# Side-chain changes in a minibinder against a Sphingomonas YybH family protein

The target was a YybH family protein from an unclassified Sphingomonas.

Target sequence: MLVALSTFVALSGAPLATEASAVQLKRPTTEISDPAKVVDAFHAALSTGRPSDALDLLSDDALIFESGHVERSKTEYAAHHAAADAEFAKAVSSVTAKRSGETIGDFAWIASETRTKGTYKGKAVNSLTTETMLLRRVKGSWKIFHIHWSSRKLTS

Starting binder sequence: QESSLFPSSEDFLAFARVMYRLAEHRLERFKNDPPPSPNTVREFEELAETFEYYYEEYRREHGGSDSEVDREDRRFKNLFYAALALAQ

All structures and binding outcomes came from computed models of the complex, and none was measured.

Variant 1. Asn39Glu and Glu46Arg tightened the binder's predicted hold on the target. In the binder's second helix, Glu46 had hydrogen-bonded to target His148. Arginine gave up that bond but lay against both His148 and target Phe65, suggesting that covering these rings was useful. Position 39 only grazed the target before and after. Neither change was tested alone, and both were carried forward.

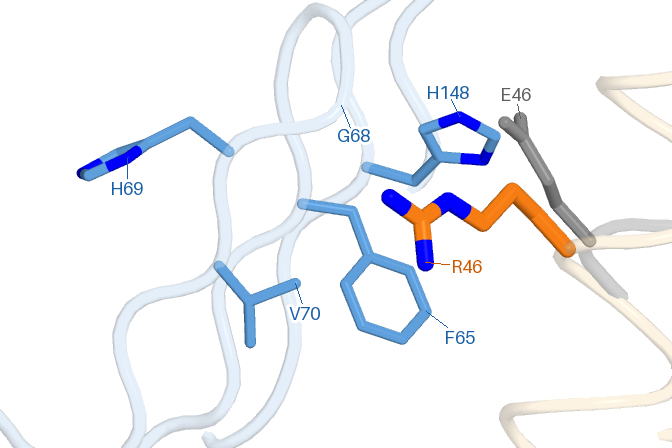
Glu46Arg near target Phe65 and His148, with the old side chain in gray, the new one in orange and target residues in blue. These views use one predicted model apiece and draw its polar contacts as dashes; some don't hold up in repeat predictions, and the text doesn't count them.

Variant 2. All told, the Phe15Ile and Tyr53Ala variant was predicted to bind far more weakly than the best design so far. Binder Phe15, in the first helix, had rested against target Phe107 and Phe145, and binder Tyr53, in the second, against target Leu63. No reliable complex emerged, so lost aromatic packing was a plausible cause but not a visible one.

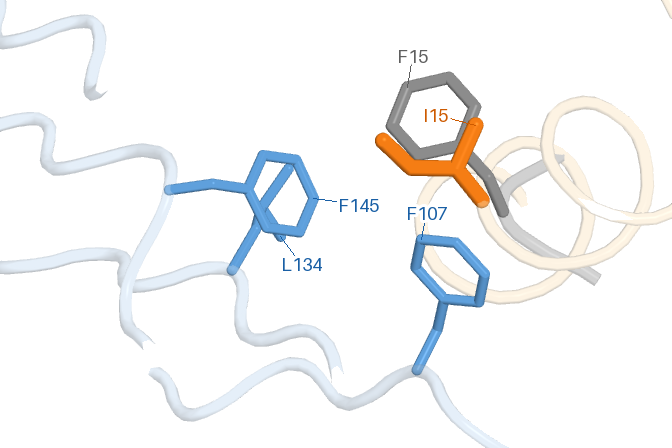
Phe15Ile beside target Phe107, Leu134 and Phe145.

Variant 3. The binder with Arg29Gln and Tyr53Trp was expected to bind less avidly than the best design so far. Gln29 hydrogen-bonded to target Glu113, which arginine had only brushed, while Trp53 stayed on target Leu63 and also reached Arg72. Elsewhere, binder Met19 gained contact with target Leu134, and binder Leu22 lost target Thr132. These mostly added contacts did not explain the decline.

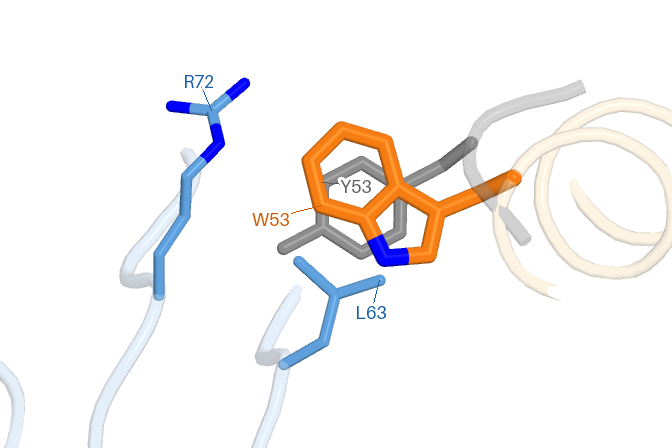
Tyr53Trp beside target Leu63 and Arg72.

Variant 4. The changes were Arg21Tyr and Arg26Met, and the predicted hold became far looser. On the binder's first helix, Arg21 had formed a salt bridge with target Glu102 and leaned on Val9 and Trp109, while Arg26 had hydrogen-bonded to target Thr132. Neither replacement carried a positive charge. Losing the polar contacts may have mattered, but the binder could not be placed with confidence.

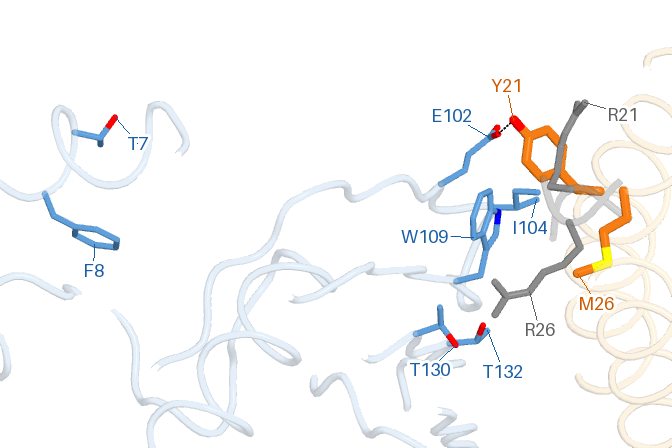
Arg21Tyr and Arg26Met near target Glu102, Trp109 and Thr132.

Variant 5. Overall, the Tyr20Asp and Arg29Ser variant was predicted to bind about as strongly as the best design so far. Binder position 20 had no lasting target contact with either side chain, and serine at 29 gave up only glancing contacts with target Glu113 and Thr130. Both positions apparently contributed little in this design, and the changes were not kept.

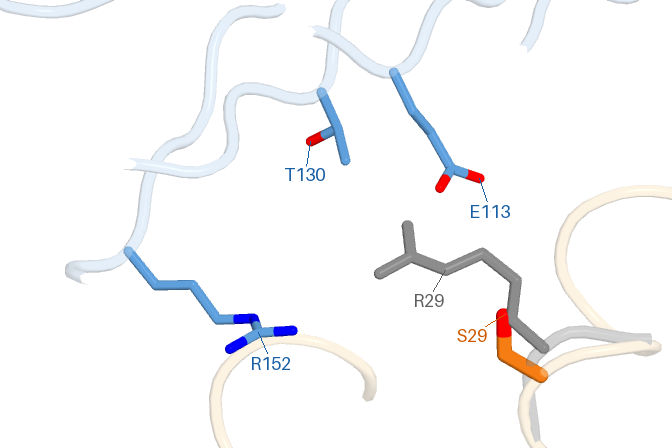
Arg29Ser near target Glu113, Thr130 and Arg152.

Variant 6. With Ser3Asn and Phe15Ser, the binder was expected to bind far less avidly than the best design so far. No trustworthy arrangement was found. Ser3, in the binder's opening loop, had made no stable contact, so suspicion fell on position 15, where a small polar serine could hardly replace a ring against target Phe107 and Phe145.

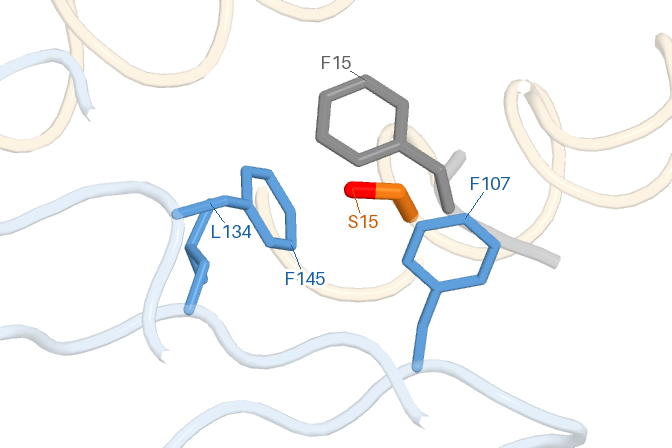
Phe15Ser, with the variant laid onto the earlier design's pose, near target Phe107, Leu134 and Phe145.

Variant 7. Ser3Gln, Tyr20Phe, Arg21Ile and Tyr54Phe left the modelled hold much looser. Ile21 still touched target Trp109 but lost the Glu102 salt bridge. Phe54 stayed against target Leu63 and Phe145 but, lacking tyrosine's hydroxyl, lost the hydrogen bond to the Phe145 backbone. Gln3 reached target Val138 and position 20 remained uninvolved, while binder Ser4, Leu5 and Val18 also lost contacts. The results suggested that nonpolar packing could not substitute for the polar links at 21 and 54.

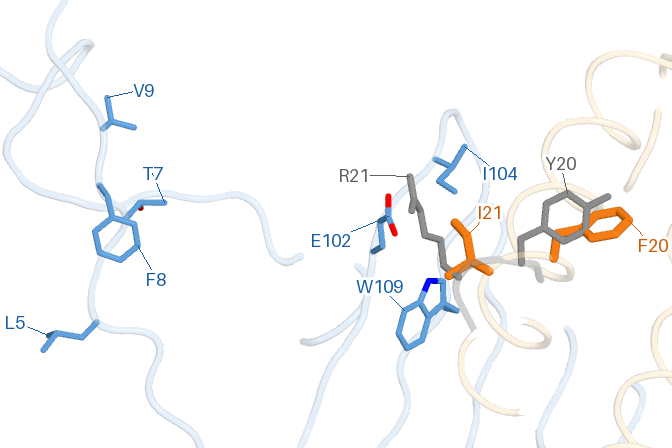
Arg21Ile and Tyr20Phe, shown with target Glu102, Ile104 and Trp109.

Variant 8. Taken together, Ala14Asp, His25Phe, Arg46Val and Tyr54Arg gave stronger predicted binding than the best design so far. Arg54 preserved tyrosine's contact with target Leu63 and its bond to the Phe145 backbone, adding a salt bridge to target Asp61 and a hydrogen bond to that residue's backbone. Phe25 covered target Ser100 and Ala111 as well as Trp109, which histidine had already touched. Asp14 remained against target Phe107, and Val46 against target Phe65 and His148, so that packing did not require arginine. The binder shifted: its Arg29 gained a salt bridge with target Glu113, its Arg21 left target Trp109, and its Glu43 lost a hydrogen bond to target Thr130. Charge pairing and broader packing probably helped, though no change was isolated. All four were carried forward.

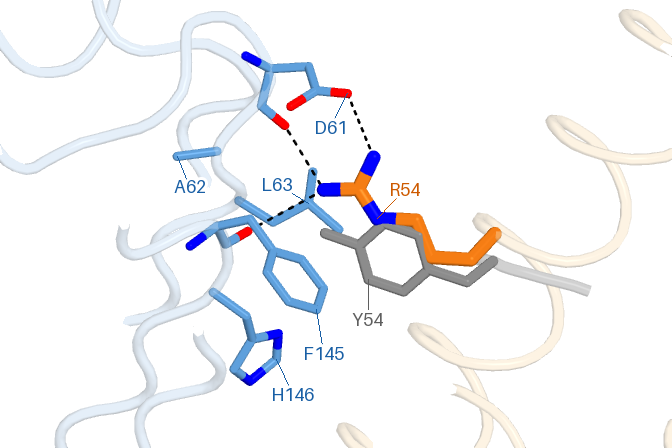
Tyr54Arg beside target Asp61, Leu63 and Phe145.

Variant 9. The binder with Leu5Glu, Phe25Met, Arg26Lys and Glu43Asp was expected to bind far less avidly than the best design so far, now variant 8. Glu5 gained a salt bridge with target Arg136, but lost leucine's contact with Phe107 and brought negative charge close to target Asp61. Nearby, binder Glu2 came away from target Ser59 and Asp60. Met25 retained only target Trp109, Lys26 kept the bond to target Thr132, and position 43 stayed marginal. Repulsion and thinner packing plausibly outweighed the new bridge.

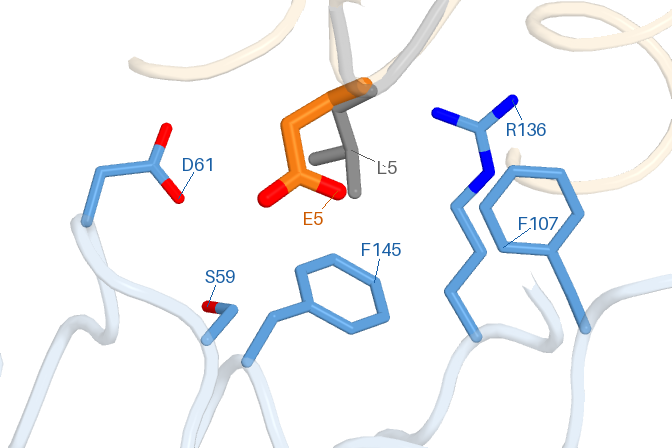
Leu5Glu among target Asp61, Phe107, Arg136 and Phe145.

Variant 10. The changes were Arg17Ile, Arg21Lys, Leu22Phe and Phe25Ile, and the computed hold was far looser. Despite keeping the charge, Lys21 lost the salt bridge to target Glu102 and lay against Ile104 instead. Ile25 reached only target Trp109. Positions 17 and 22 kept their partners, but binder Val18 lost target Ala108, and binder Arg26 its bond to target Thr132. Arginine's reach at 21 and a broad ring at 25 may both have mattered.

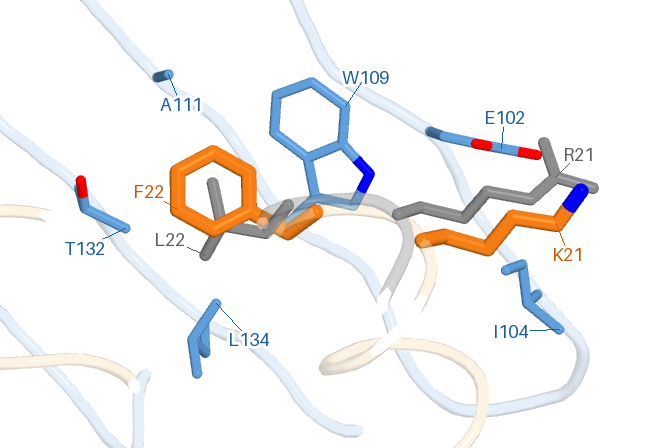
Arg21Lys and Leu22Phe near target Glu102, Ile104, Trp109 and Thr132.

Variant 11. On balance, the Glu43Asn and Thr50Val variant was predicted to bind more weakly than the best design so far. Asn43 settled against target His148, previously only skimmed, and Val50 sat on target His146 as threonine had. Binder Arg54 lost its packing against target Leu63. Threonine's hydroxyl may have suited the neighbouring histidine better than a methyl group, but the contacts gave no clear explanation.

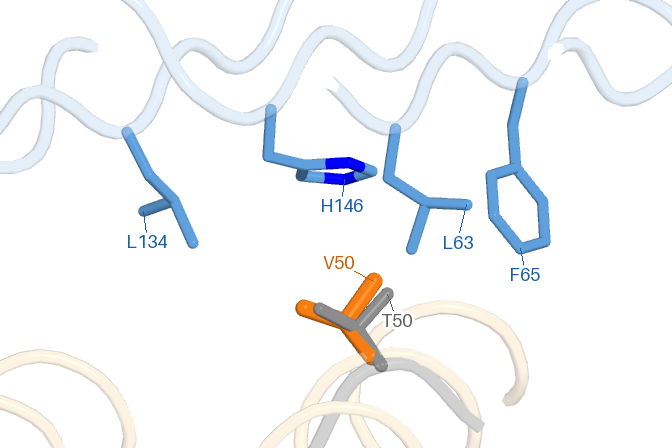
Thr50Val near target Leu63, Phe65 and His146.

Variant 12. With Glu2Ser, Arg26His, Arg29Ala and Glu43Arg, the binder was expected to bind about as avidly as the best design so far. Ser2 let go of the target loop around Asp60, His26 only grazed target Thr132, and Ala29 lost the bridge to target Glu113. The binder shifted, with its Arg43 against target His148 and its Arg21 back on target Trp109. The lost contacts were presumably dispensable or compensated, and the changes were not kept.

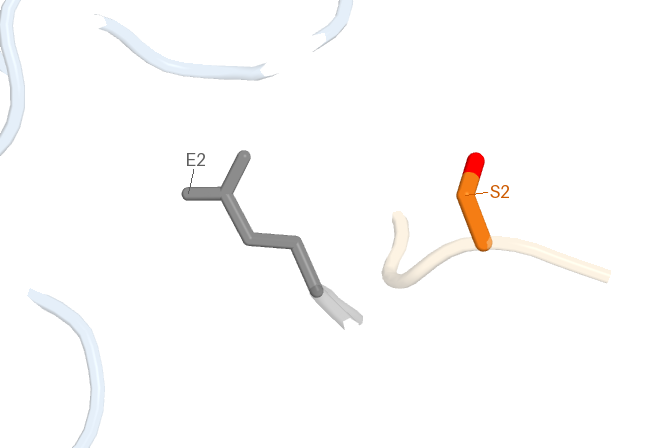
Glu2Ser, with the old binder laid onto the new pose and no target residue close enough to draw.

Variant 13. Leu5Ala, Pro7Ala, Phe15Val and Leu22Glu greatly loosened the predicted hold. Binder Leu5 and Phe15 had shared target Phe107 and Phe145, binder Leu22 had lain on target Trp109 and Thr132, and Pro7 had scarcely met the target. With no dependable complex to inspect, the likely explanation was that smaller side chains and a new charge suited this largely nonpolar surface poorly.

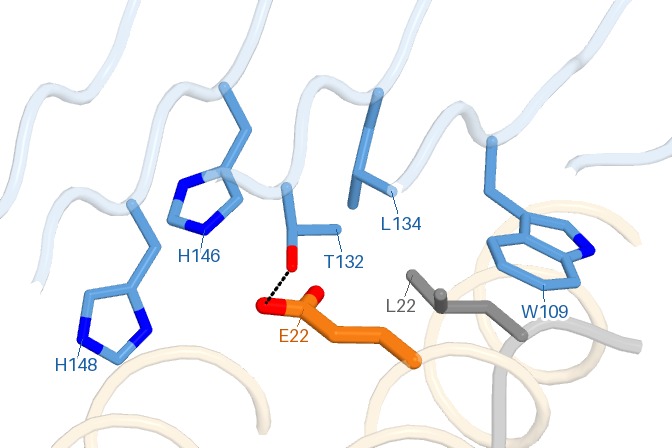
Leu22Glu near target Trp109, Thr132 and Leu134.

Variant 14. All told, the Glu2Ser and Glu57Gln variant was predicted to bind much like the best design so far. Both binder glutamates had sat near the negative charge of target Asp61. Gln57, in the second helix, hydrogen-bonded to it instead, while Ser2 gave up contacts with target Ser59 and Asp60. Relieving the apparent repulsion brought no net gain, and neither change was kept.

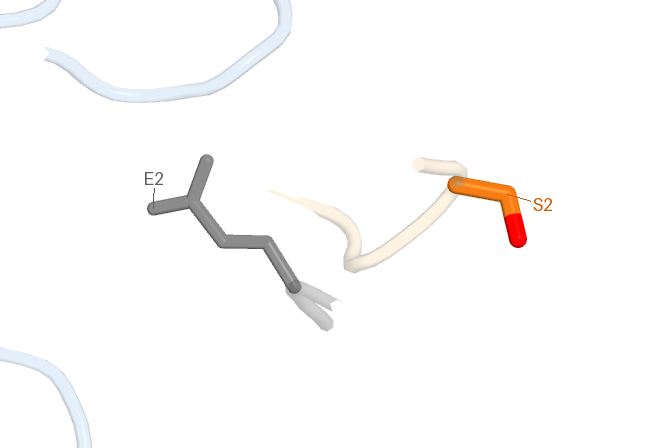
Glu2Ser, with the old binder overlaid on the new pose and no target residue within drawing range.

Variant 15. The binder with Glu43Asn and Glu57Gln was expected to bind about as avidly as the best design so far. It shifted on the target, with Gln57 again bonding to target Asp61 and Asn43 only brushing target His148. Tolerance of Asn43 here hinted, without proof, that Thr50Val had been the costly change in variant 11. The best design so far stood.

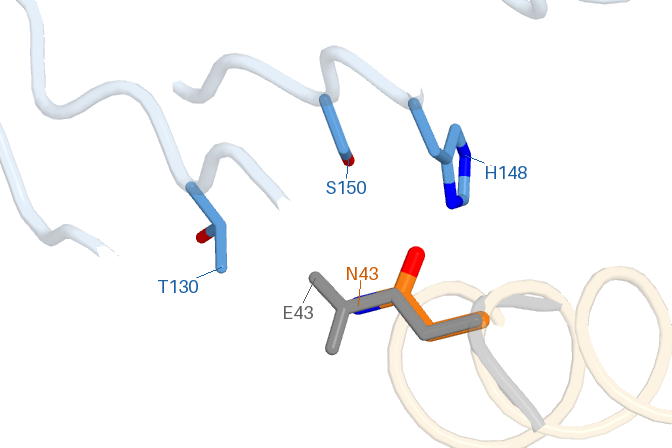
Glu43Asn near target Thr130, His148 and Ser150.

Variant 16. The changes were Asp11Ser, Met19Trp, Val46Ile and Arg54Ile, and the predicted hold became far looser. Binder Asp11 had sat near the like-charged target Asp106, and Met19 had just reached target Leu134. Isoleucine at 54 could not supply arginine's polar links to target Asp61 and Phe145, while extra bulk at 19, or at 46 against target Phe65 and His148, might have caused crowding. No reliable placement emerged to separate these possibilities.

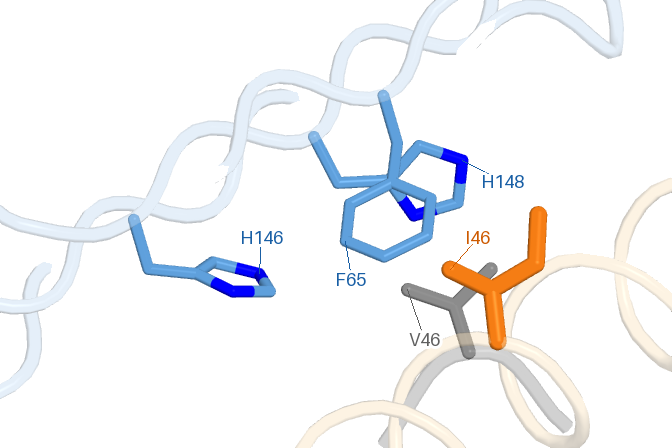
Val46Ile, with the variant laid onto the earlier design's pose, near target Phe65, His146 and His148.

The best design overall was variant 8, which differed from the start by Ala14Asp, His25Phe, Asn39Glu, Glu46Val and Tyr54Arg. Its interface was modelled with confidence, and its predicted binding was far stronger than the starting binder's.

Final binder sequence: QESSLFPSSEDFLDFARVMYRLAEFRLERFKNDPPPSPETVREFEVLAETFEYRYEEYRREHGGSDSEVDREDRRFKNLFYAALALAQ

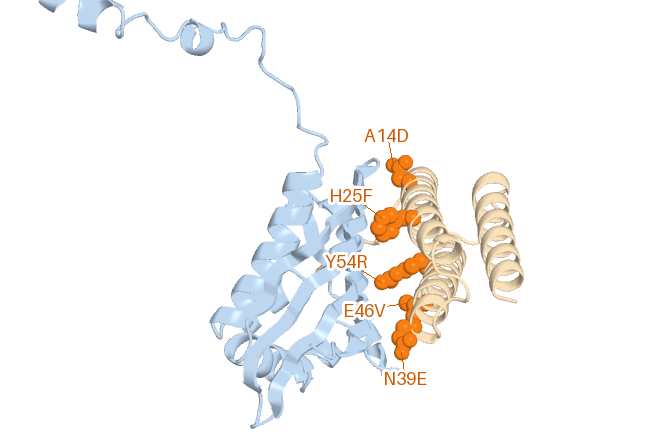
The whole final complex, with the target in pale blue, the binder in pale orange and side chains that differ from the start as orange spheres.

The predictions favored nonpolar cover over the target's strands: binder Leu5, Phe6, Phe15 and Val18 around target Phe107, binder Leu22 and Phe25 on target Trp109, binder Val46 on target Phe65 and His148, and binder Tyr53 on target Leu63. They also favored particular polar side chains: Arg21 paired with target Glu102, Thr50 beside target His146, and a hydrogen-bond donor at 54 for the target's Phe145 backbone, preferably an arginine that also reached Asp61.

Because changes always came in groups, these preferences remained inferences. The predictions argued against shrinking binder Phe15, placing acids at 5 or 22, replacing Arg21 or Tyr53, removing the ring at 25, or making 54 nonpolar. Binder positions 2, 20, 29, 43 and 57 appeared more tolerant.